The target is a bacterial four-helix bundle protein. Its binding site is a mostly helical surface, where a stretch of nonpolar side chains is bordered by polar and charged ones.

Target sequence: MNKFELEERLIWFAVRIIELSNHLPDTKAGNHLSGQLVRSGTSPALNYGEAQSAESSKDFVHKMGVCLKELRETFINIKIIKYGNLTDDKTLLDWCFGENNELISIFVKSIETSKKNNSKK

The starting design, an 86-residue minibinder: MPMEKLFRLVLALLSPQVESEEIKADIEKRLRAVKDSATSLKDFFDNAIKLAEYQHAKYGAEAYTESQLKAFIRLLKIFYEVFKAQ

Structure prediction before any mutation:
Amino acid sequence: MNKFELEERLIWFAVRIIELSNHLPDTKAGNHLSGQLVRSGTSPALNYGEAQSAESSKDFVHKMGVCLKELRETFINIKIIKYGNLTDDKTLLDWCFGENNELISIFVKSIETSKKNNSKK
Amino acid sequence: MPMEKLFRLVLALLSPQVESEEIKADIEKRLRAVKDSATSLKDFFDNAIKLAEYQHAKYGAEAYTESQLKAFIRLLKIFYEVFKAQ
Repeated sequence: MNKFELEERLIWFAVRIIELSNHLPDTKAGNHLSGQLVRSGTSPALNYGEAQSAESSKDFVHKMGVCLKELRETFINIKIIKYGNLTDDKTLLDWCFGENNELISIFVKSIETSKKNNSKK
Repeated sequence: MPMEKLFRLVLALLSPQVESEEIKADIEKRLRAVKDSATSLKDFFDNAIKLAEYQHAKYGAEAYTESQLKAFIRLLKIFYEVFKAQ
């Protein structure tokens, strides 16, 4: 997967996360989770360009790590929504869950590959 | 979708990347004005994009880096298309 394909996946993930947050109940808990979910779920898309403009391999690994941290936070919030049964749209929830898991794997592998290439130098 | 909920979702997108409380307050004030004056869903999203561009021009990277702004614009355009189809 090239960087343009990954950027596109992050953008669509962010859109689906916003959509998911809109399906949370209009309660204190739902509104609180909605704000957290939008912030963490959109952050990888908003900051991935910074990683692709990194000045060094070390800078790249760091900036990819910021995106990965946000993806992991988003995944926790999706688990809370799932285990708390906080939305009726199970199809959207399952899609977000699966895509989040795949994106985490992609970022972990990209960081590992970059670290291996650095250690060979 | 109620306009107040849409405002809050878009604000949650636009505001958290900014550390300055002054800039955050300016974003919220201006986005609320965009919401209050919006004539359509398209009008709201078009002016939310212009607001993001304005914040970048006024405050530079203290609001958004250029790459963040590009991502915002693309995200808002796709968000509009998804919500328009509902």

The binder meets the site mainly through helices 1 and 4 and nearby loops. Each design below is made from the best one so far, the incumbent, and compared with it. All structures and effects are computed, and none has been confirmed by experiment.

## Design 1: K5I

Lys5, in binder helix 1, lies against target Asn22 and hydrogen bonds to its side chain and backbone. What happens with isoleucine here?

Prediction: The change is expected to destabilize the complex greatly. No reliable pose emerges, plausibly because a hydrocarbon side chain cannot replace those hydrogen bonds.

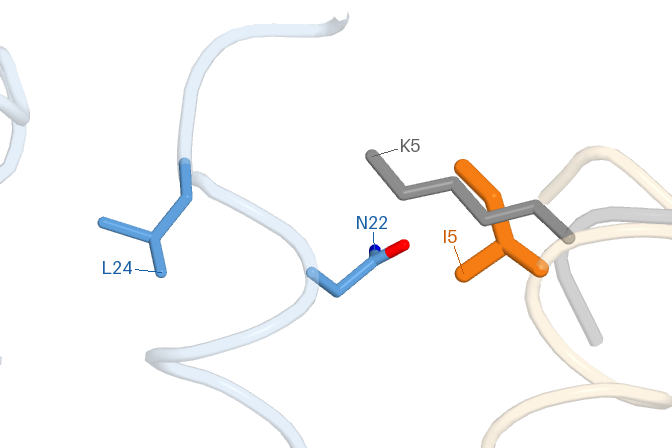
K5I laid onto the earlier pose near target Asn22 and Leu24, with the old side chain gray, the new one orange and target residues blue. Only one of the repeated predictions is pictured each time, with dashes for its possible hydrogen bonds; the discussion ignores those that don't recur across predictions.

## Design 2: T65W

Thr65, in a binder loop, touches target Glu50 and hydrogen bonds to it. How does tryptophan fare in its place?

Prediction: It destabilizes the modelled complex, and the binder's placement becomes uncertain. The lost hydroxyl or the added bulk could be responsible.

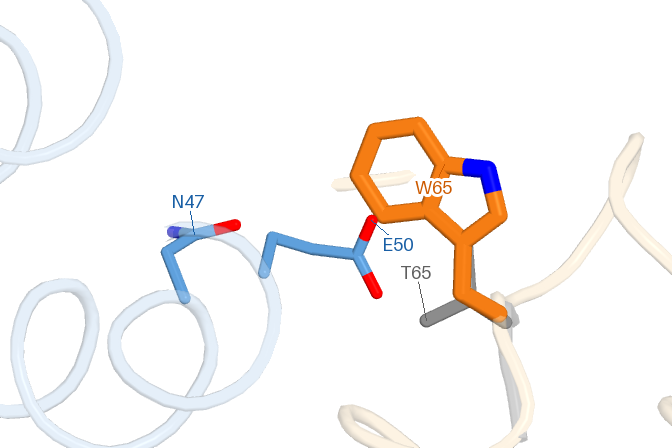
T65W with target Asn47 and Glu50.

## Design 3: R74A

Arg74, in binder helix 4, forms a salt bridge with target Glu8 and rests on Ile11. What does shortening it to alanine do?

Prediction: A large destabilization is computed, with no dependable pose. A methyl group is probably too short to reach either partner.

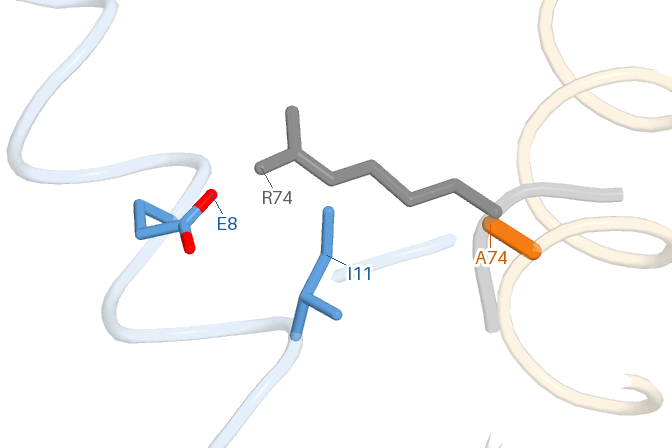
R74A with target Glu8 and Ile11.

## Design 4: L75S

Leu75, in binder helix 4, sits against target Ile11, Ala14 and Thr42. What if it becomes serine?

Prediction: The complex is predicted to be far less stable, and the binder has no clear placement. Small, polar serine likely leaves this mostly nonpolar patch poorly covered.

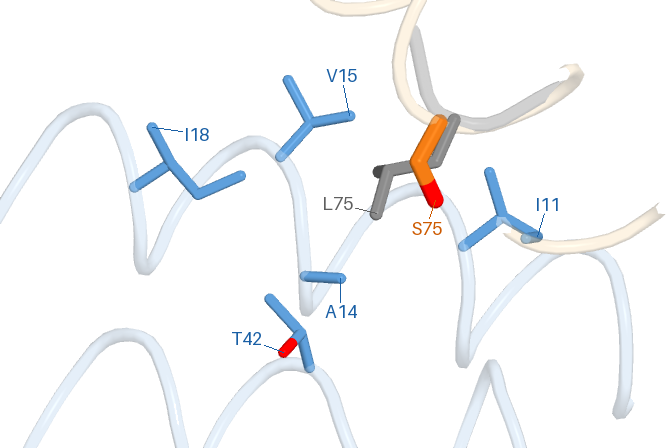
L75S laid onto the earlier pose, with target Ile11, Ala14, Val15, Ile18 and Thr42.

## Design 5: L13Q and Q17N

Binder Leu13, in helix 1, touches target Thr42. Gln17, in the following loop, touches target Leu46 and hydrogen bonds to Asn47. What follows from glutamine at 13 and asparagine at 17?

Prediction: Together they sharply destabilize the modelled complex, leaving no trustworthy pose. Added polarity at 13 or shorter reach at 17 may be the cause, but the two cannot be separated.

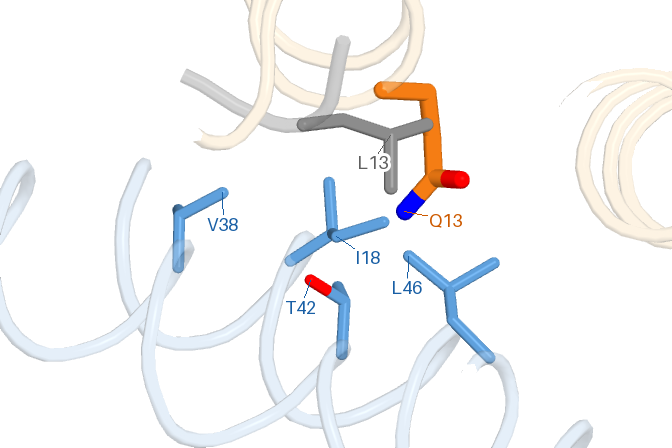
L13Q with target Ile18, Val38, Thr42 and Leu46.

## Design 6: M1Y

Met1, in the binder's opening loop, leans on target Asn22. How does tyrosine compare?

Prediction: Tyrosine is predicted to destabilize the complex. It finds no lasting contact, and binder Leu75 loses touch with target Ala14. The rigid ring may settle against Asn22 less easily than flexible methionine.

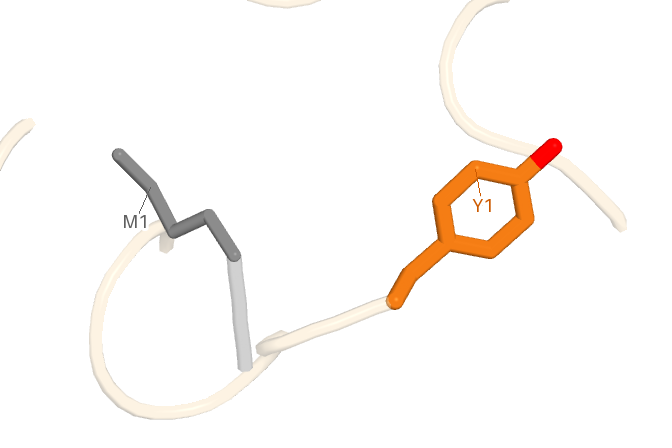
M1Y with the old binder laid onto the new pose and no target residue close enough to draw.

## Design 7: A12D and Q17H

Ala12, in binder helix 1, touches target Val38, while binder Gln17 meets target Leu46 and Asn47. What do aspartate at 12 and histidine at 17 bring?

Prediction: The pair lowers the computed stability, and the pose is uncertain. A charge beside nonpolar Val38 could be costly, as could losing glutamine's hydrogen bond, though neither change is tested alone.

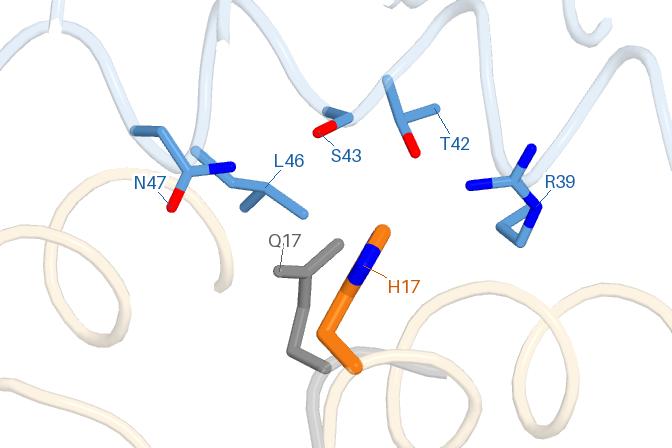
Q17H with target Arg39, Thr42, Ser43, Leu46 and Asn47.

## Design 8: R74Y and F79M

In binder helix 4, Arg74 engages target Glu8 and Ile11, and Phe79 touches target Ile18. What if they become tyrosine and methionine?

Prediction: Modelled stability is about the same, so the start remains the incumbent. Tyr74 hydrogen bonds to Glu8 and lies against it and Ile11, while Met79 still reaches Ile18. Binder Gln68 loses its hydrogen bond to target Asn47. Gains and losses may roughly cancel.

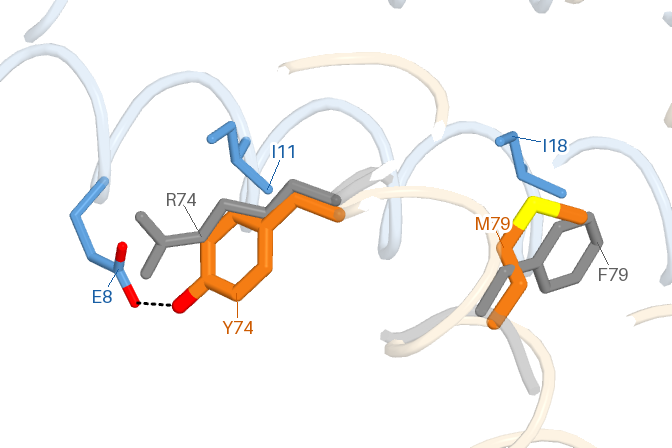
R74Y and F79M with target Glu8, Ile11 and Ile18.

## Design 9: F72I

Phe72, in binder helix 4, rests on target Leu46. What is the effect of trading its ring for isoleucine?

Prediction: The change is predicted to stabilize the complex and is carried forward. Ile72 keeps the Leu46 contact, and binder Gln17 gains a hydrogen bond to target Ser43. The smaller side chain may let the neighboring loop settle closer.

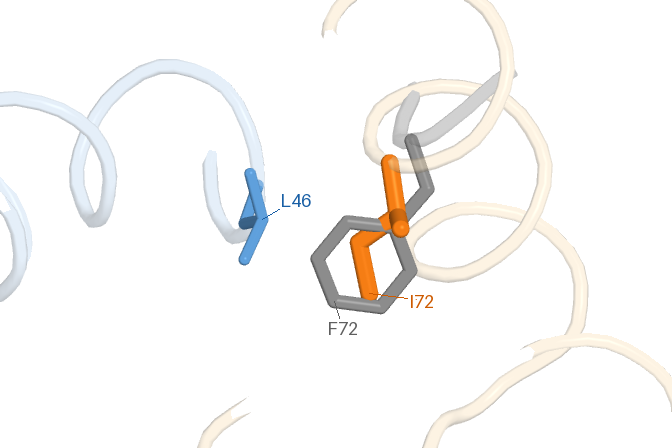
F72I with target Leu46.

## Design 10: L9Y

Leu9, in binder helix 1, touches target Asn22. How does the new incumbent respond to tyrosine here?

Prediction: The modelled complex is destabilized. Tyr9 touches target Ser21, Asn22 and Val38 and hydrogen bonds to the Ser21 backbone. However, binder Lys5 loses its packing against Asn22 and its bonds to the target backbone at Asn22 and Leu24, which likely outweighs the gain.

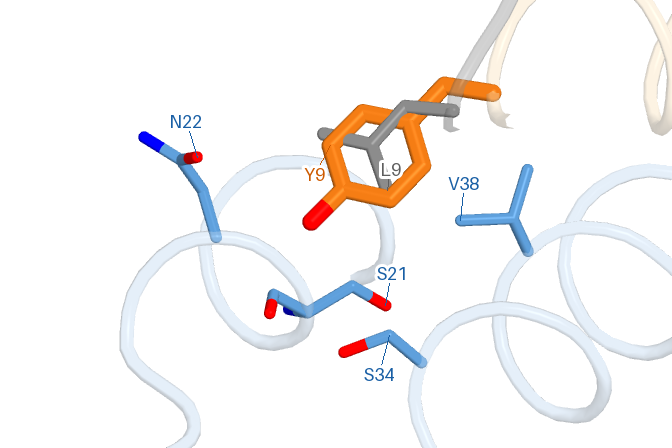
L9Y with target Ser21, Asn22, Ser34 and Val38.

## Design 11: L75N

In the incumbent, Leu75 contacts target Ile11 and Ala14. What about asparagine, similar in size but polar?

Prediction: Asparagine is expected to destabilize the complex severely, and no reliable pose is found. Taken with serine, this suggests that the position needs a nonpolar side chain.

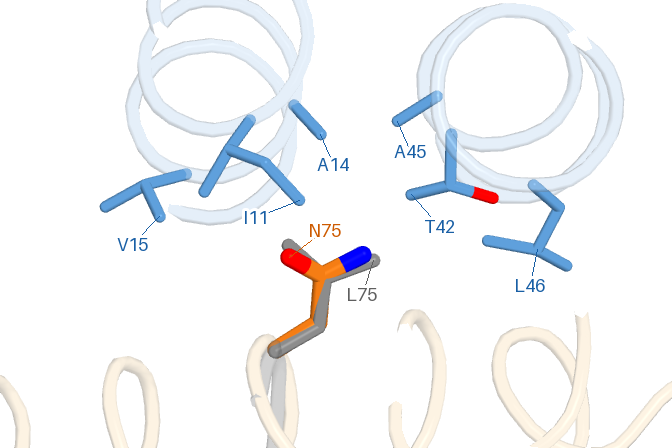
L75N laid onto the earlier pose, with target Ile11, Ala14, Val15, Thr42, Ala45 and Leu46.

## Design 12: R74Y

The incumbent's Arg74 forms a salt bridge with target Glu8. What does tyrosine do now, with binder Ile72 present and Phe79 retained?

Prediction: Computed stability falls steeply. Tyr74 hydrogen bonds to Glu8 and touches target Ile11, but binder Lys5 loses its bond to the target's Leu24 backbone, and binder Leu9 leaves target Asn22. Since design 8 differs at both 72 and 79, tyrosine's effect seems to depend on its neighbors.

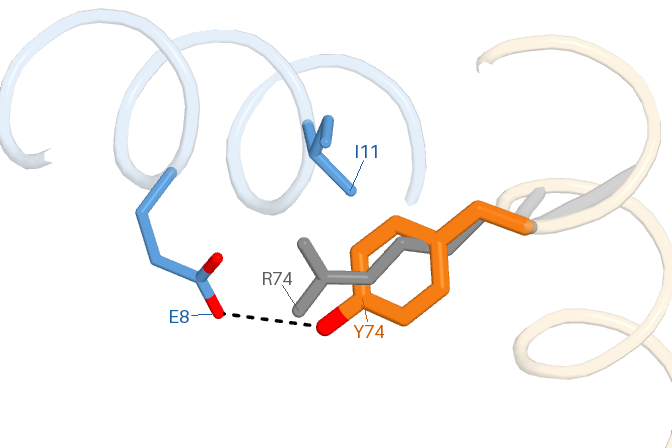
R74Y with target Glu8 and Ile11.

## Design 13: L9N

Binder Leu9 lies against target Asn22. What happens when this leucine becomes asparagine?

Prediction: Destabilization is expected. Asn9 hydrogen bonds to target Ser21 and Ser34 and touches Val38, but binder Lys5 loses its bond to the Asn22 backbone, and binder Leu75 leaves target Ala14. As with tyrosine, the new contacts appear to come at Lys5's expense.

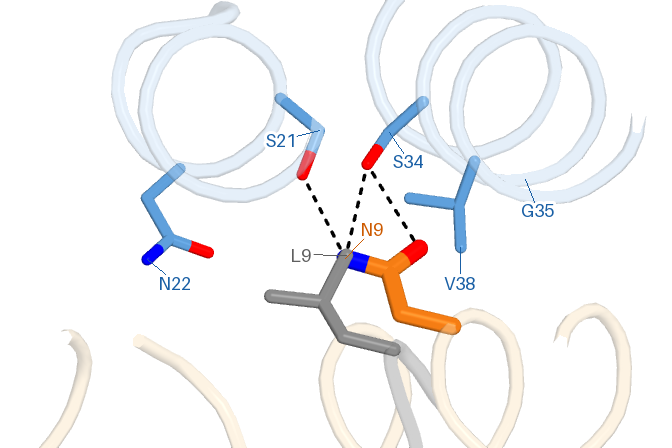
L9N with target Ser21, Asn22, Ser34, Gly35 and Val38.

## Design 14: V34I

Val34, in binder helix 2, has no consistent contact with the target. What does isoleucine's extra carbon do?

Prediction: The modelled complex is about as stable as before, and the change is not kept. Ile34 also stays off the target, which probably explains the result.

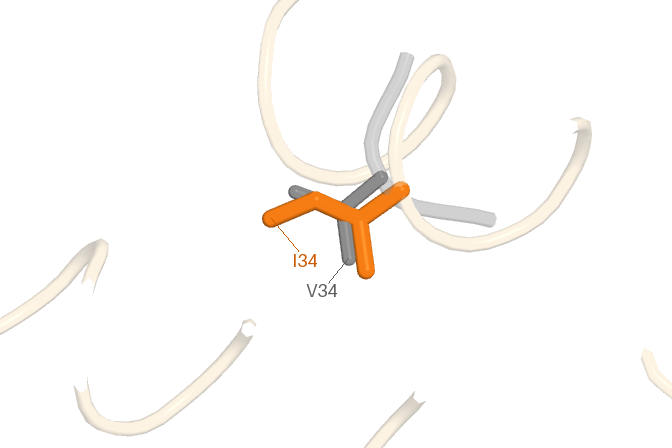
V34I, with no target residue close enough to draw.

## Design 15: P2D

Pro2, in the binder's opening loop, also lacks a regular partner on the target. How does aspartate fare?

Prediction: It is predicted to destabilize the complex. Asp2 lies near target Asp26, so the negative charges likely repel. Binder Gln17 also loses its hydrogen bond to target Ser43.

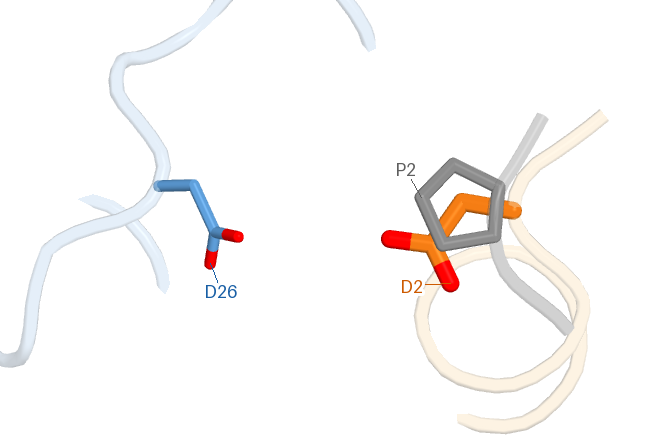
P2D with target Asp26.

## Design 16: L75I

Binder Leu75 touches target Ile11 and Ala14. What comes of swapping it for its isomer, isoleucine?

Prediction: The swap greatly stabilizes the modelled complex and joins F72I in the incumbent. Ile75 itself touches only Ala14, but binder Leu9 gains target Ile18 and Ser21, and binder Phe79 gains target Val15. Branching nearer the backbone may seat both helices better while keeping the position nonpolar.

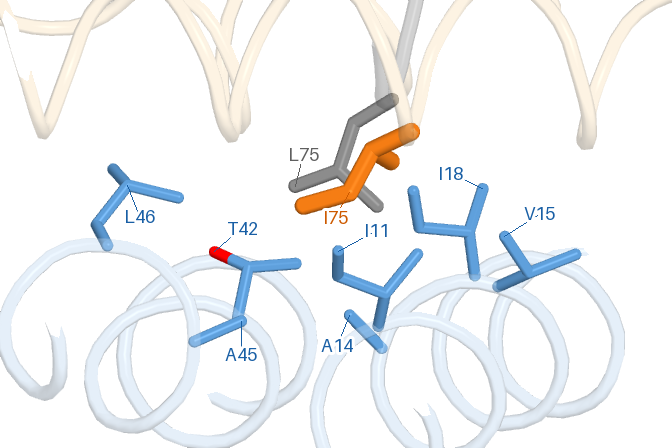
L75I with target Ile11, Ala14, Val15, Ile18, Thr42, Ala45 and Leu46.

## Design 17: P16G and F79A

In the incumbent, Pro16 of helix 1 has no lasting target contact, while Phe79 covers target Val15 and Ile18. What if they become glycine and alanine?

Prediction: The pair is expected to stabilize the complex, and both are kept. Gly16 only grazes target Arg39, as Ala79 does Val15. Binder Phe83 now reaches target Ile18 and Glu19, and binder Gln17 rests against target Ser43, though binder Val82 leaves target Trp12. Smaller residues may make room for their neighbors, but neither change can be credited alone.

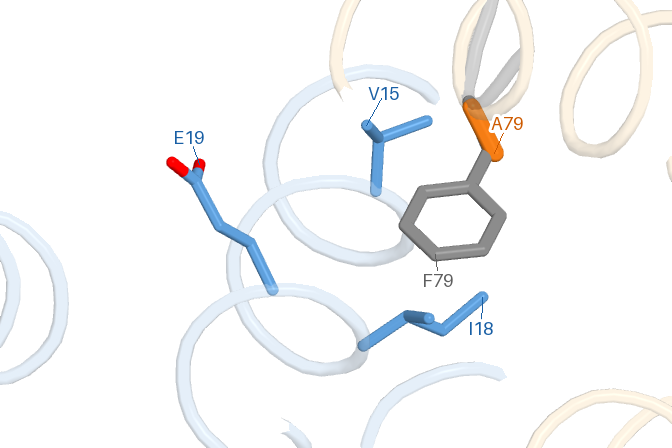
F79A with target Val15, Ile18 and Glu19.

## Design 18: R74L

Binder Arg74 pairs with target Glu8 and touches Ile11. What does uncharged leucine do here?

Prediction: Computed stability is essentially unchanged, and arginine stays. Leu74 keeps the Ile11 contact without the salt bridge, suggesting that nonpolar packing can suffice in this version of the binder.

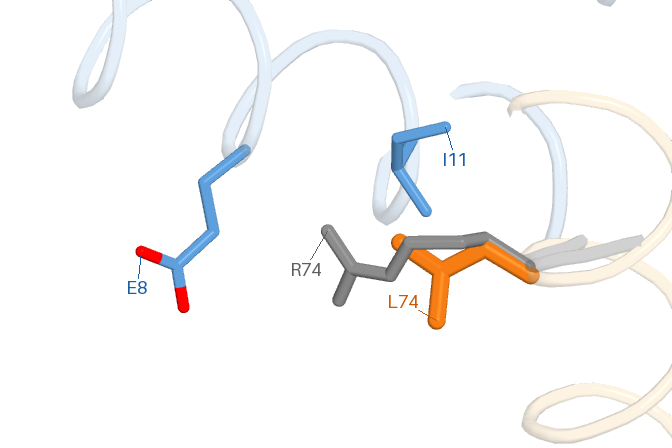
R74L with target Glu8 and Ile11.

## What the predictions favor

The best overall is design 17, which carries P16G, F72I, L75I and F79A. Its complex is predicted to be far more stable than the starting one, and its interface is modelled with confidence.

Final sequence: MPMEKLFRLVLALLSGQVESEEIKADIEKRLRAVKDSATSLKDFFDNAIKLAEYQHAKYGAEAYTESQLKAIIRILKIAYEVFKAQ

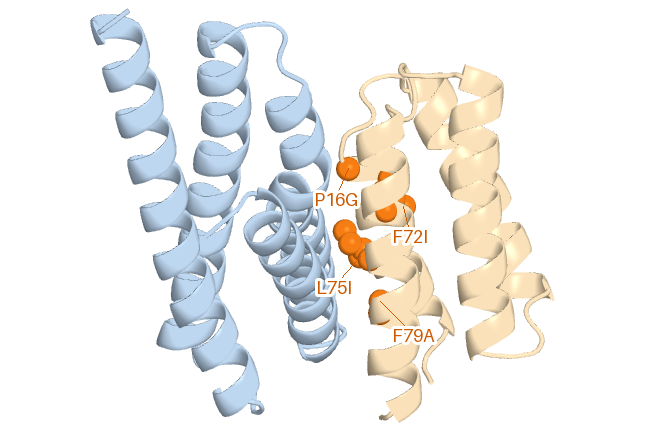
The whole final complex, with the target pale blue, the binder pale orange and side chains that differ from the start as orange spheres.

The predictions favor a nonpolar core of closely fitting side chains. Isoleucine suits binder position 75, against target Ile11 and Ala14, and position 72, against target Leu46. Binder Ile78, Val82 and Phe83 extend the cover over target Trp12, Val15 and Ile18, while binder Leu9, Ala12 and Leu13 meet target Ile18, Val38 and Thr42. Small residues at binder positions 16 and 79 are favored as a pair.

Around this core, the favored design keeps polar partners: binder Lys5 for the target backbone at Asn22 and Leu24, Gln17 for target Ser43 and Asn47, and Thr65 for target Glu50. Binder position 74 appears to need enough length to reach target Ile11. Arginine or leucine serves in the final design, while tyrosine's effect varies with its surroundings.

The predictions argue against polar residues at binder position 75, alanine at 74, isoleucine at 5, large aromatic rings at 1 or 65, and negative charge near target Asp26. They also disfavor changes at binder position 9 that add hydrogen bonds while disturbing those of Lys5.